Substitutions in a nanobody directed at a HEAT repeat protein

The target is a HEAT repeat domain-containing protein from Thermodesulfobacteriota.

Target sequence: MGSRAIKARVLELLRGQDLGPMRHELALLPPKDAVNALFPLICREEPSLRWRAITCMGEAVARLAEIEMEEARIVMRRFLWSLNDESGGIGWGVPEALAESMCHHPVLAKEYAHMLISYMREDGEEICQDGNYIEHPLLQRGVLWGMARLSGCRPELLREKGAGADIPPYLHTKDAETRASAIVACGNLYLTATEATLRQLALDSAPVTLYGEGKFQTTTVGELAQAALERMNE

Starting nanobody, numbered sequentially along the chain: EVQLVESGGGVVQPGGSLRLSCVASRITSNNLDIAWYRQTPGNQRDWLATIYFFFPDKYADSVKGRFTVSRDNAKNTVYLQMNSLRPEDTALYYCRDVSTNYWGQGTLVTVSS

Predicted complex (target, then binder):
Amino acid sequence: MGSRAIKARVLELLRGQDLGPMRHELALLPPKDAVNALFPLICREEPSLRWRAITCMGEAVARLAEIEMEEARIVMRRFLWSLNDESGGIGWGVPEALAESMCHHPVLAKEYAHMLISYMREDGEEICQDGNYIEHPLLQRGVLWGMARLSGCRPELLREKGAGADIPPYLHTKDAETRASAIVACGNLYLTATEATLRQLALDSAPVTLYGEGKFQTTTVGELAQAALERMNE
Amino acid sequence: EVQLVESGGGVVQPGGSLRLSCVASRITSNNLDIAWYRQTPGNQRDWLATIYFFFPDKYADSVKGRFTVSRDNAKNTVYLQMNSLRPEDTALYYCRDVSTNYWGQGTLVTVSS
């Protein structure tokens, strides 16, 4: 099957009705071809298409890593380059795809989690200069979504990397979806020092829609904060 | 207003299984985060498990591996599957809506030979 045919097939699958058959059919494609077909789709304006592409990208990169690890590393570096100021693009969908890839493959998580964490940090002058702070609101939303995702699948790794110190400031951002993702990460990592802030956020009726487990789910910032507090005090 | 109704309690022999249901009616939210508790006479309610929409489910150590929570969102129902039941599991079982702090009335489980 040629490159143009694979791209058309992937787009057709992502616009299908059911997630299960779609993911099964995508898994039958050679992983490198699937990755290449998915890459232009993770940034699409249509939310259903974009999020399905992000989900499938993480799975395809993980399948690639199982067969040819260095090829997967090349893809991870392409993601990082897409977020570089000099790339000419915004890198929309890339933080989310990084997180999905790391959730599906432990070696990729170990090698690249620090990069996703670095996008929350300003570069410091201390013993490590590992800050690559992203201020663009759309990318910042994606970074915090990615941190929420990793906090669910790889909480011990995030604790080991010190991410618990980087997340709490994002509870105060003006973007409700970024606050919501930070709340999810706090709850998953049991960041009990944030309890007072979460009690204030429990009063926040701002609606949010978060993608998870193949669908969009609507809640409020306050409802998420209440759930995080519940987890911390069980 | 939120109303929670538990059902599925009854008498079961040691080693048996029961599935409890918690059916919710809600005015405004599609988040049905439910915590399960049990209570014996003269004691405080013991937390058992919580099912969340946006977080992994959580279990008390005393029931981990024997009890499982699940949901059917189309029916606004949360389930507590209880396996390998023991006489010590005899109690009144409650569900609570995490976001509103409303409680159901309880369903009685009796484990006896």

All structures and outcomes below are computed predictions, and none has been checked by experiment.

1. The sequence containing leucine in place of Phe54, in CDR2, is predicted to bind more loosely than the starting nanobody. The phenylalanine lies against target Leu210, Gln217, Thr219 and Leu224, whereas leucine no longer reaches Thr219. The smaller side chain probably fills this largely nonpolar patch less well. The starting nanobody remains the parent sequence.

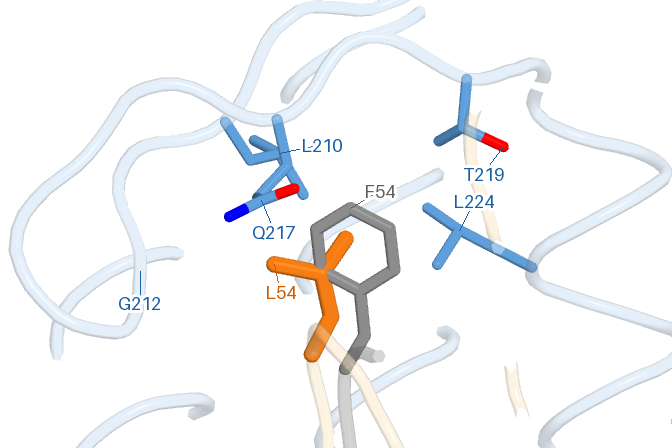
Leucine in place of Phe54 near target Leu210, Gln217, Thr219 and Leu224, with the old side chain gray, the new one orange and target residues blue. Here and below, any dashes link polar atoms that lie close in one sampled model; the text counts only contacts that most of the models share.

2. Next to the parent sequence, the mutant with arginine in place of both Asn30 (CDR1) and Lys58 (CDR2), and lysine in place of Arg96 (CDR3), binds worse in the model. Positions 58 and 96 keep their salt bridges to target Glu234 and Glu230, respectively. Arg58 gains a hydrogen bond to target Tyr190 but sits near the like-charged Arg231. Position 30 stays peripheral, and binder Asn31 loses its hydrogen bond to target Thr219. No single cause stands out, and none of the substitutions is kept.

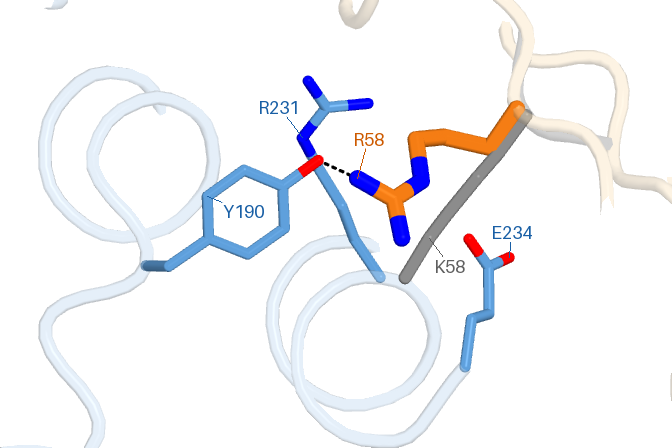
Arginine in place of Lys58, with target Tyr190, Arg231 and Glu234.

3. Combining arginine in place of Tyr52, methionine in place of Phe54 and glutamate in place of Val98 seems to diminish predicted affinity. The CDR2 tyrosine rests on target Ala227, Glu230 and Arg231 and hydrogen-bonds to Glu234. Arginine pairs with Glu234 but brings positive charge close to Arg231. The pose shifts, Met54 moves to target Val184 and Asn188, and position 98 in CDR3 leaves target Glu230, possibly through repulsion. The parent is retained.

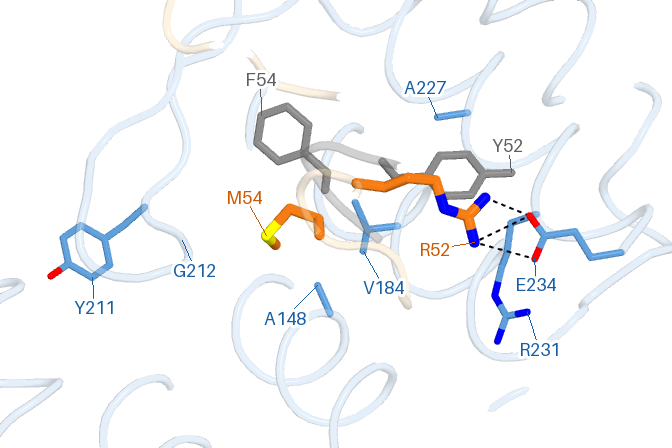
Methionine in place of Phe54 and arginine in place of Tyr52, with target Val184, Ala227, Arg231 and Glu234.

4. With valine in place of Phe55, glutamine in place of Pro56 and tyrosine in place of Ser99, computed affinity moves downward. Phe55 in CDR2 covers target Val184, Gly187, Asn188, Ala227, Ala228 and Arg231, while valine reaches only Val184, Ala227 and Arg231. That loss may outweigh the new contacts of Gln56 with target Gly152 and Asn188, and of Tyr99 with target Gln226 and Ala227. The mutant is set aside.

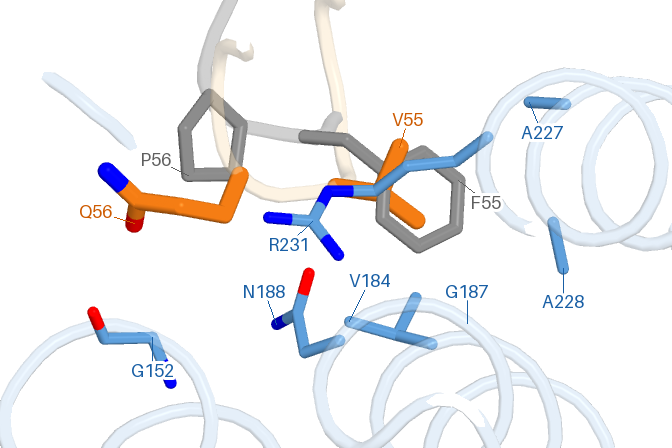
Valine in place of Phe55 and glutamine in place of Pro56, with target Gly152, Val184, Asn188, Ala227 and Arg231.

5. As long as arginine in place of Asn31, lysine in place of Thr50 and valine in place of Phe55 are included together, the binder is expected to fall far short of the parent, which stays. The model cannot place this mutant reliably. The substitutions remove the hydrogen-bonding side chains that meet target Thr219 and Glu234, along with the Phe55 ring, but their effects cannot be separated.

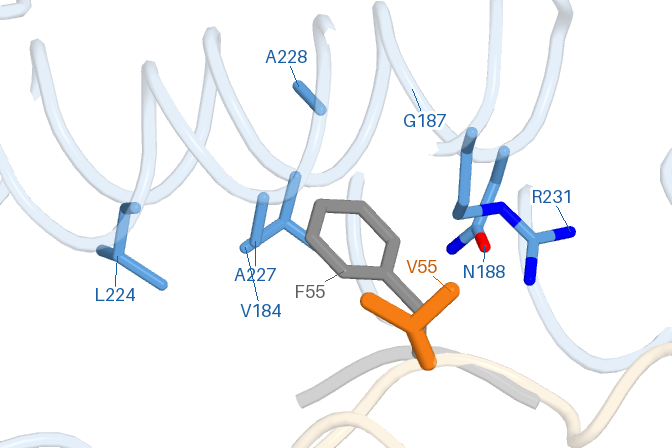
Valine in place of Phe55, overlaid on the parent pose, with target Val184, Gly187, Ala227 and Ala228.

6. Binding-wise, the mutant with phenylalanine in place of Asp33, in CDR1, is predicted to be impaired. The ring rests on target Ala227, which the aspartate only grazes. Binder Phe55 loses Ala227, however, and Asn31 and Phe54 both lose target Thr219. In this background the ring may disturb its neighbors more than it contributes, and it is not kept.

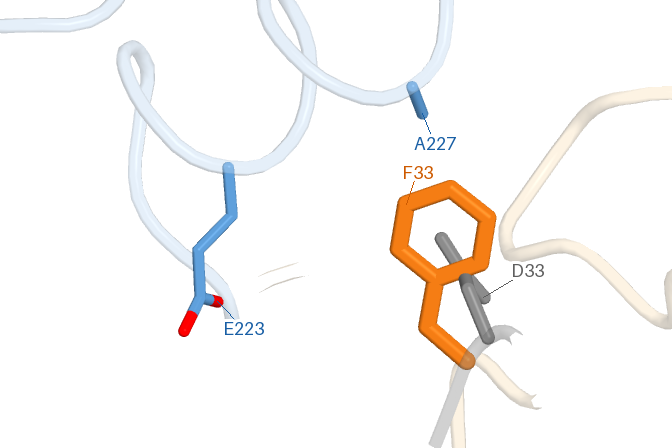
Phenylalanine in place of Asp33, with target Glu223 and Ala227.

7. The sequence containing threonine in place of Ser29, isoleucine in place of Thr50 and aspartate in place of Tyr52 is predicted to bind far more loosely, and no dependable pose emerges. Ser29 is marginal in the parent, so the CDR2 substitutions are likelier causes. Isoleucine cannot form the threonine's hydrogen bond to target Glu234, and aspartate trades a ring for negative charge near target Glu230 and Glu234. The parent is unchanged.

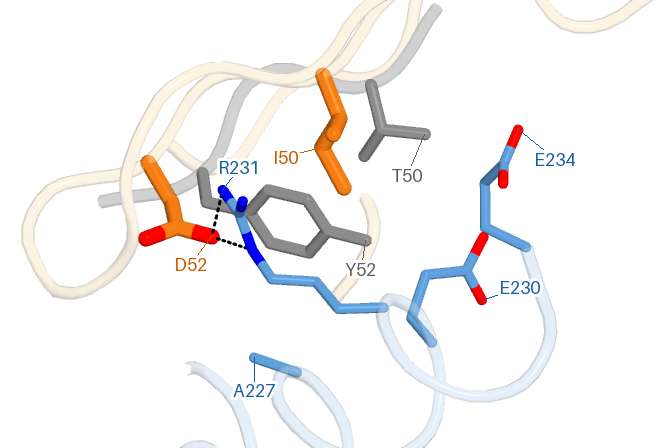
Aspartate in place of Tyr52 and isoleucine in place of Thr50, with target Ala227, Glu230, Arg231 and Glu234.

8. Next to the parent, the mutant with phenylalanine in place of Asn31 binds about equally well in the model. The hydrogen bond to target Thr219 disappears and the ring finds no lasting partner, while binder Leu32 comes against target Gln217. That hydrogen bond therefore appears dispensable. The substitution is not carried forward.

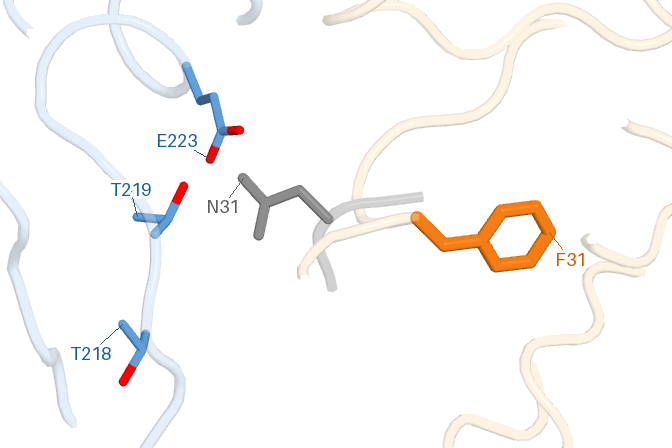
Phenylalanine in place of Asn31, with target Thr218, Thr219 and Glu223.

9. Valine in place of Pro56, in CDR2, seems to enhance predicted affinity greatly. Valine keeps the backbone hydrogen bond to target Arg231, adds another to Asn188 and fits against Gly152 and Asn188. Binder Phe55 also extends to target Ile183 and Leu224. Removing proline frees a backbone amide and may let the loop settle more closely. Gln56 makes similar contacts in mutant 4, but there the Phe55 ring is absent. This mutant becomes the parent sequence.

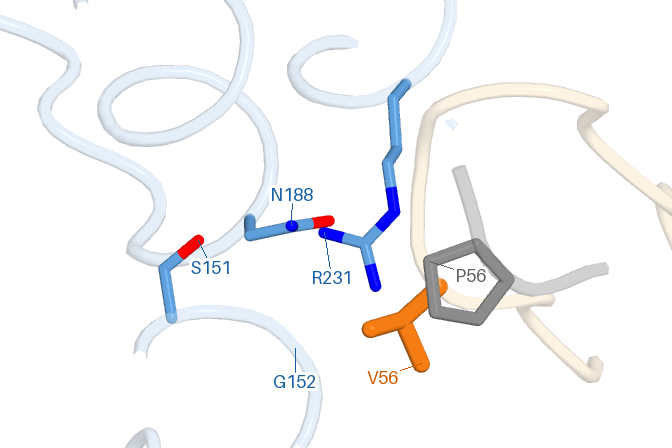
Valine in place of Pro56, with target Gly152, Asn188 and Arg231.

10. With leucine in place of Phe53, arginine in place of Lys58 and isoleucine in place of Ser99, computed affinity moves upward. Leu53 preserves the contact with target Gln217. Compared with lysine in this parent, Arg58 adds a hydrogen bond to target Tyr190 and a salt bridge to Glu234. Ile99 gives CDR3 a nonpolar contact with target Gln226 and Ala227, and binder Asn30 now hydrogen-bonds to target Glu223. Arg58 also occurs in mutant 2, so it does not ensure a gain. All three substitutions enter the parent.

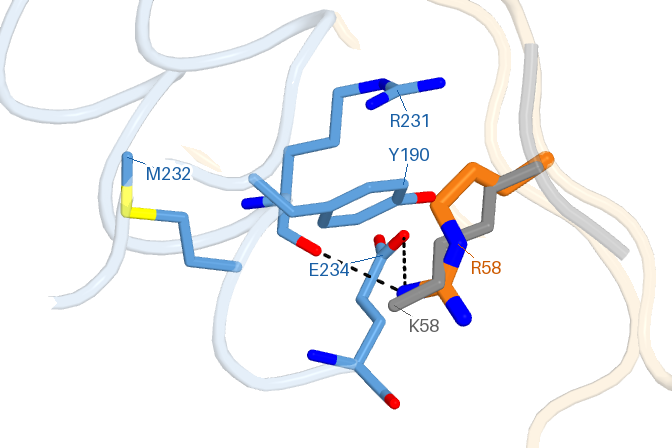
Arginine in place of Lys58, with target Tyr190, Arg231, Met232 and Glu234.

11. When serine in place of Asn30, aspartate in place of Tyr52 and leucine in place of Arg58 are included, the binder is expected to underperform the parent by a wide margin. Its placement is uncertain. Leucine cannot reproduce the arginine's polar bonds to target Tyr190 and Glu234, aspartate again faces acidic target residues, and serine may be too short to reach target Glu223. The parent stands.

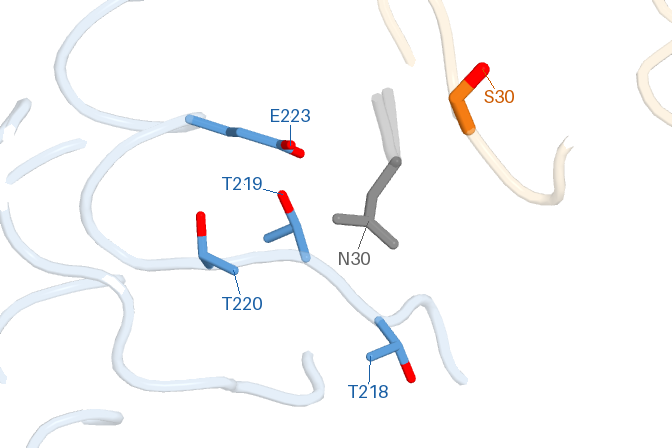
Serine in place of Asn30, overlaid on the parent pose, with target Thr218, Thr219 and Glu223.

12. Binding-wise, the mutant with tyrosine in place of Asn30, isoleucine in place of Phe54 and tryptophan in place of Arg58 is predicted to be severely impaired. Without a trustworthy pose, the cause is unclear. Plausible contributors are crowding near target Glu223, loss of the ring against target Leu210, and loss of the charge paired with target Glu234. None is retained.

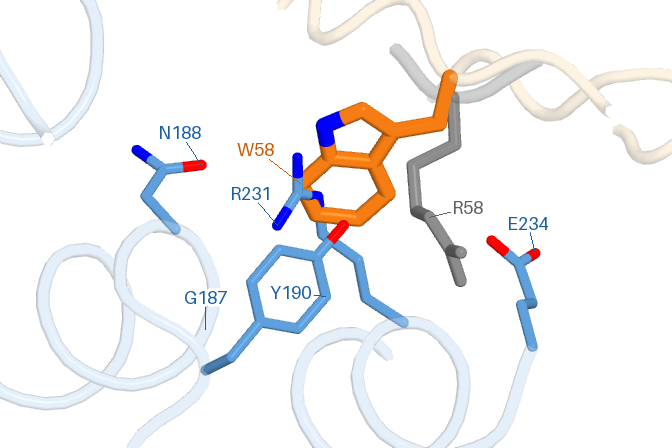
Tryptophan in place of Arg58, overlaid on the parent pose, with target Tyr190, Arg231 and Glu234.

13. The sequence containing leucine in place of Asn31, lysine in place of Leu32 and phenylalanine in place of Asp33 is predicted to bind more tightly. Leu31 gives up the hydrogen bond to target Thr219, but Lys32 forms a salt bridge with target Glu223 as binder Asn30 lets go of it. Phe33 now spans target Glu223, Leu224 and Ala227, a broader footprint than in mutant 6, so its value probably depends on the surrounding residues. This mutant becomes the parent.

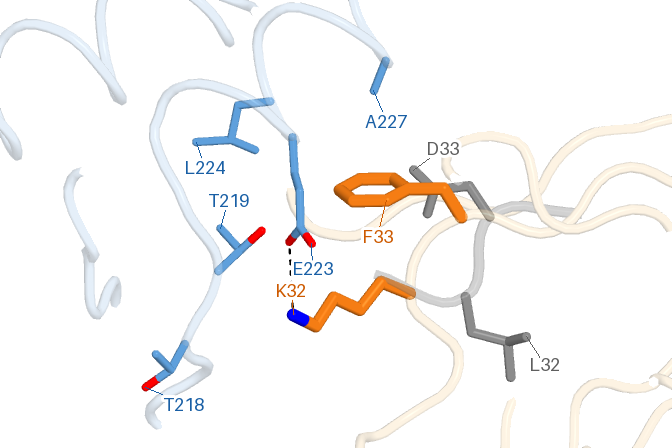
Phenylalanine in place of Asp33 and lysine in place of Leu32, with target Glu223, Leu224 and Ala227.

14. Next to the parent, the mutant with histidine in place of Tyr52, isoleucine in place of Val56 and serine in place of Ile99 binds far worse in the model. Histidine keeps target Ala227 but loses Arg231 and the hydrogen bond to Glu230, and serine no longer contacts target Glu223 or Gln226. Ile56 preserves the valine's contacts, which suggests that the cost lies mainly at positions 52 and 99. The parent is retained.

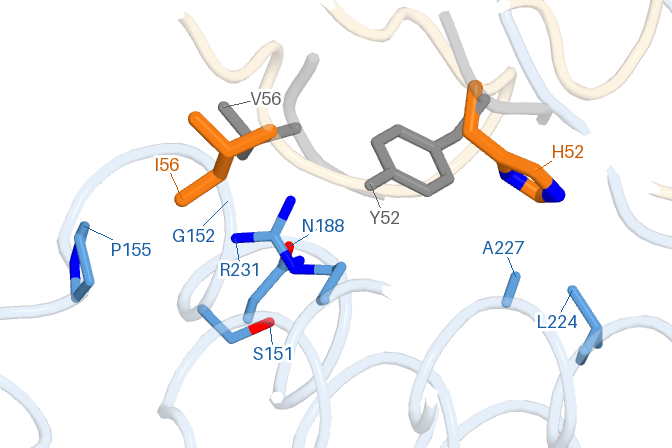
Isoleucine in place of Val56 and histidine in place of Tyr52, with target Gly152, Asn188, Ala227 and Arg231.

Mutant 13 is the best design overall. It carries Leu31, Lys32, Phe33, Leu53, Val56, Arg58 and Ile99, has a confidently modelled interface, and is predicted to bind far better than the starting nanobody.

Final sequence: EVQLVESGGGVVQPGGSLRLSCVASRITSNLKFIAWYRQTPGNQRDWLATIYLFFVDRYADSVKGRFTVSRDNAKNTVYLQMNSLRPEDTALYYCRDVITNYWGQGTLVTVSS

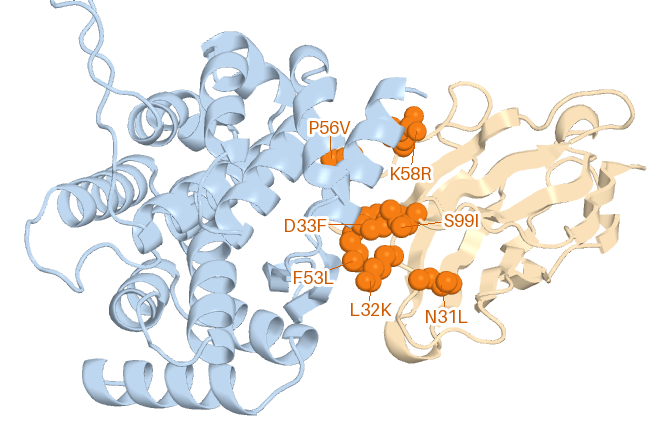
The final complex, with the target pale blue, the nanobody pale orange and side chains that differ from the start as orange spheres.

The predictions favor an interface built on aromatic CDR2 residues: Phe55 against target Val184, Gly187, Ala227 and Ala228, Phe54 against Leu210 and Gln217, and Tyr52 against Glu230 and Arg231. Valine is preferred to proline at binder position 56, where the backbone hydrogen-bonds to target Asn188 and Arg231. In combination, the predictions also favor positive charges facing the target's glutamates (Lys32 at Glu223, Arg58 at Glu230 and Glu234) and nonpolar side chains at binder positions 33 and 99 along the same helix. Binder position 31 appears tolerant. The changes to avoid, mostly seen only in groups, are replacing the rings at 52, 54 or 55, placing acidic residues near the target's glutamates, and removing Thr50 or the positive charge at 58.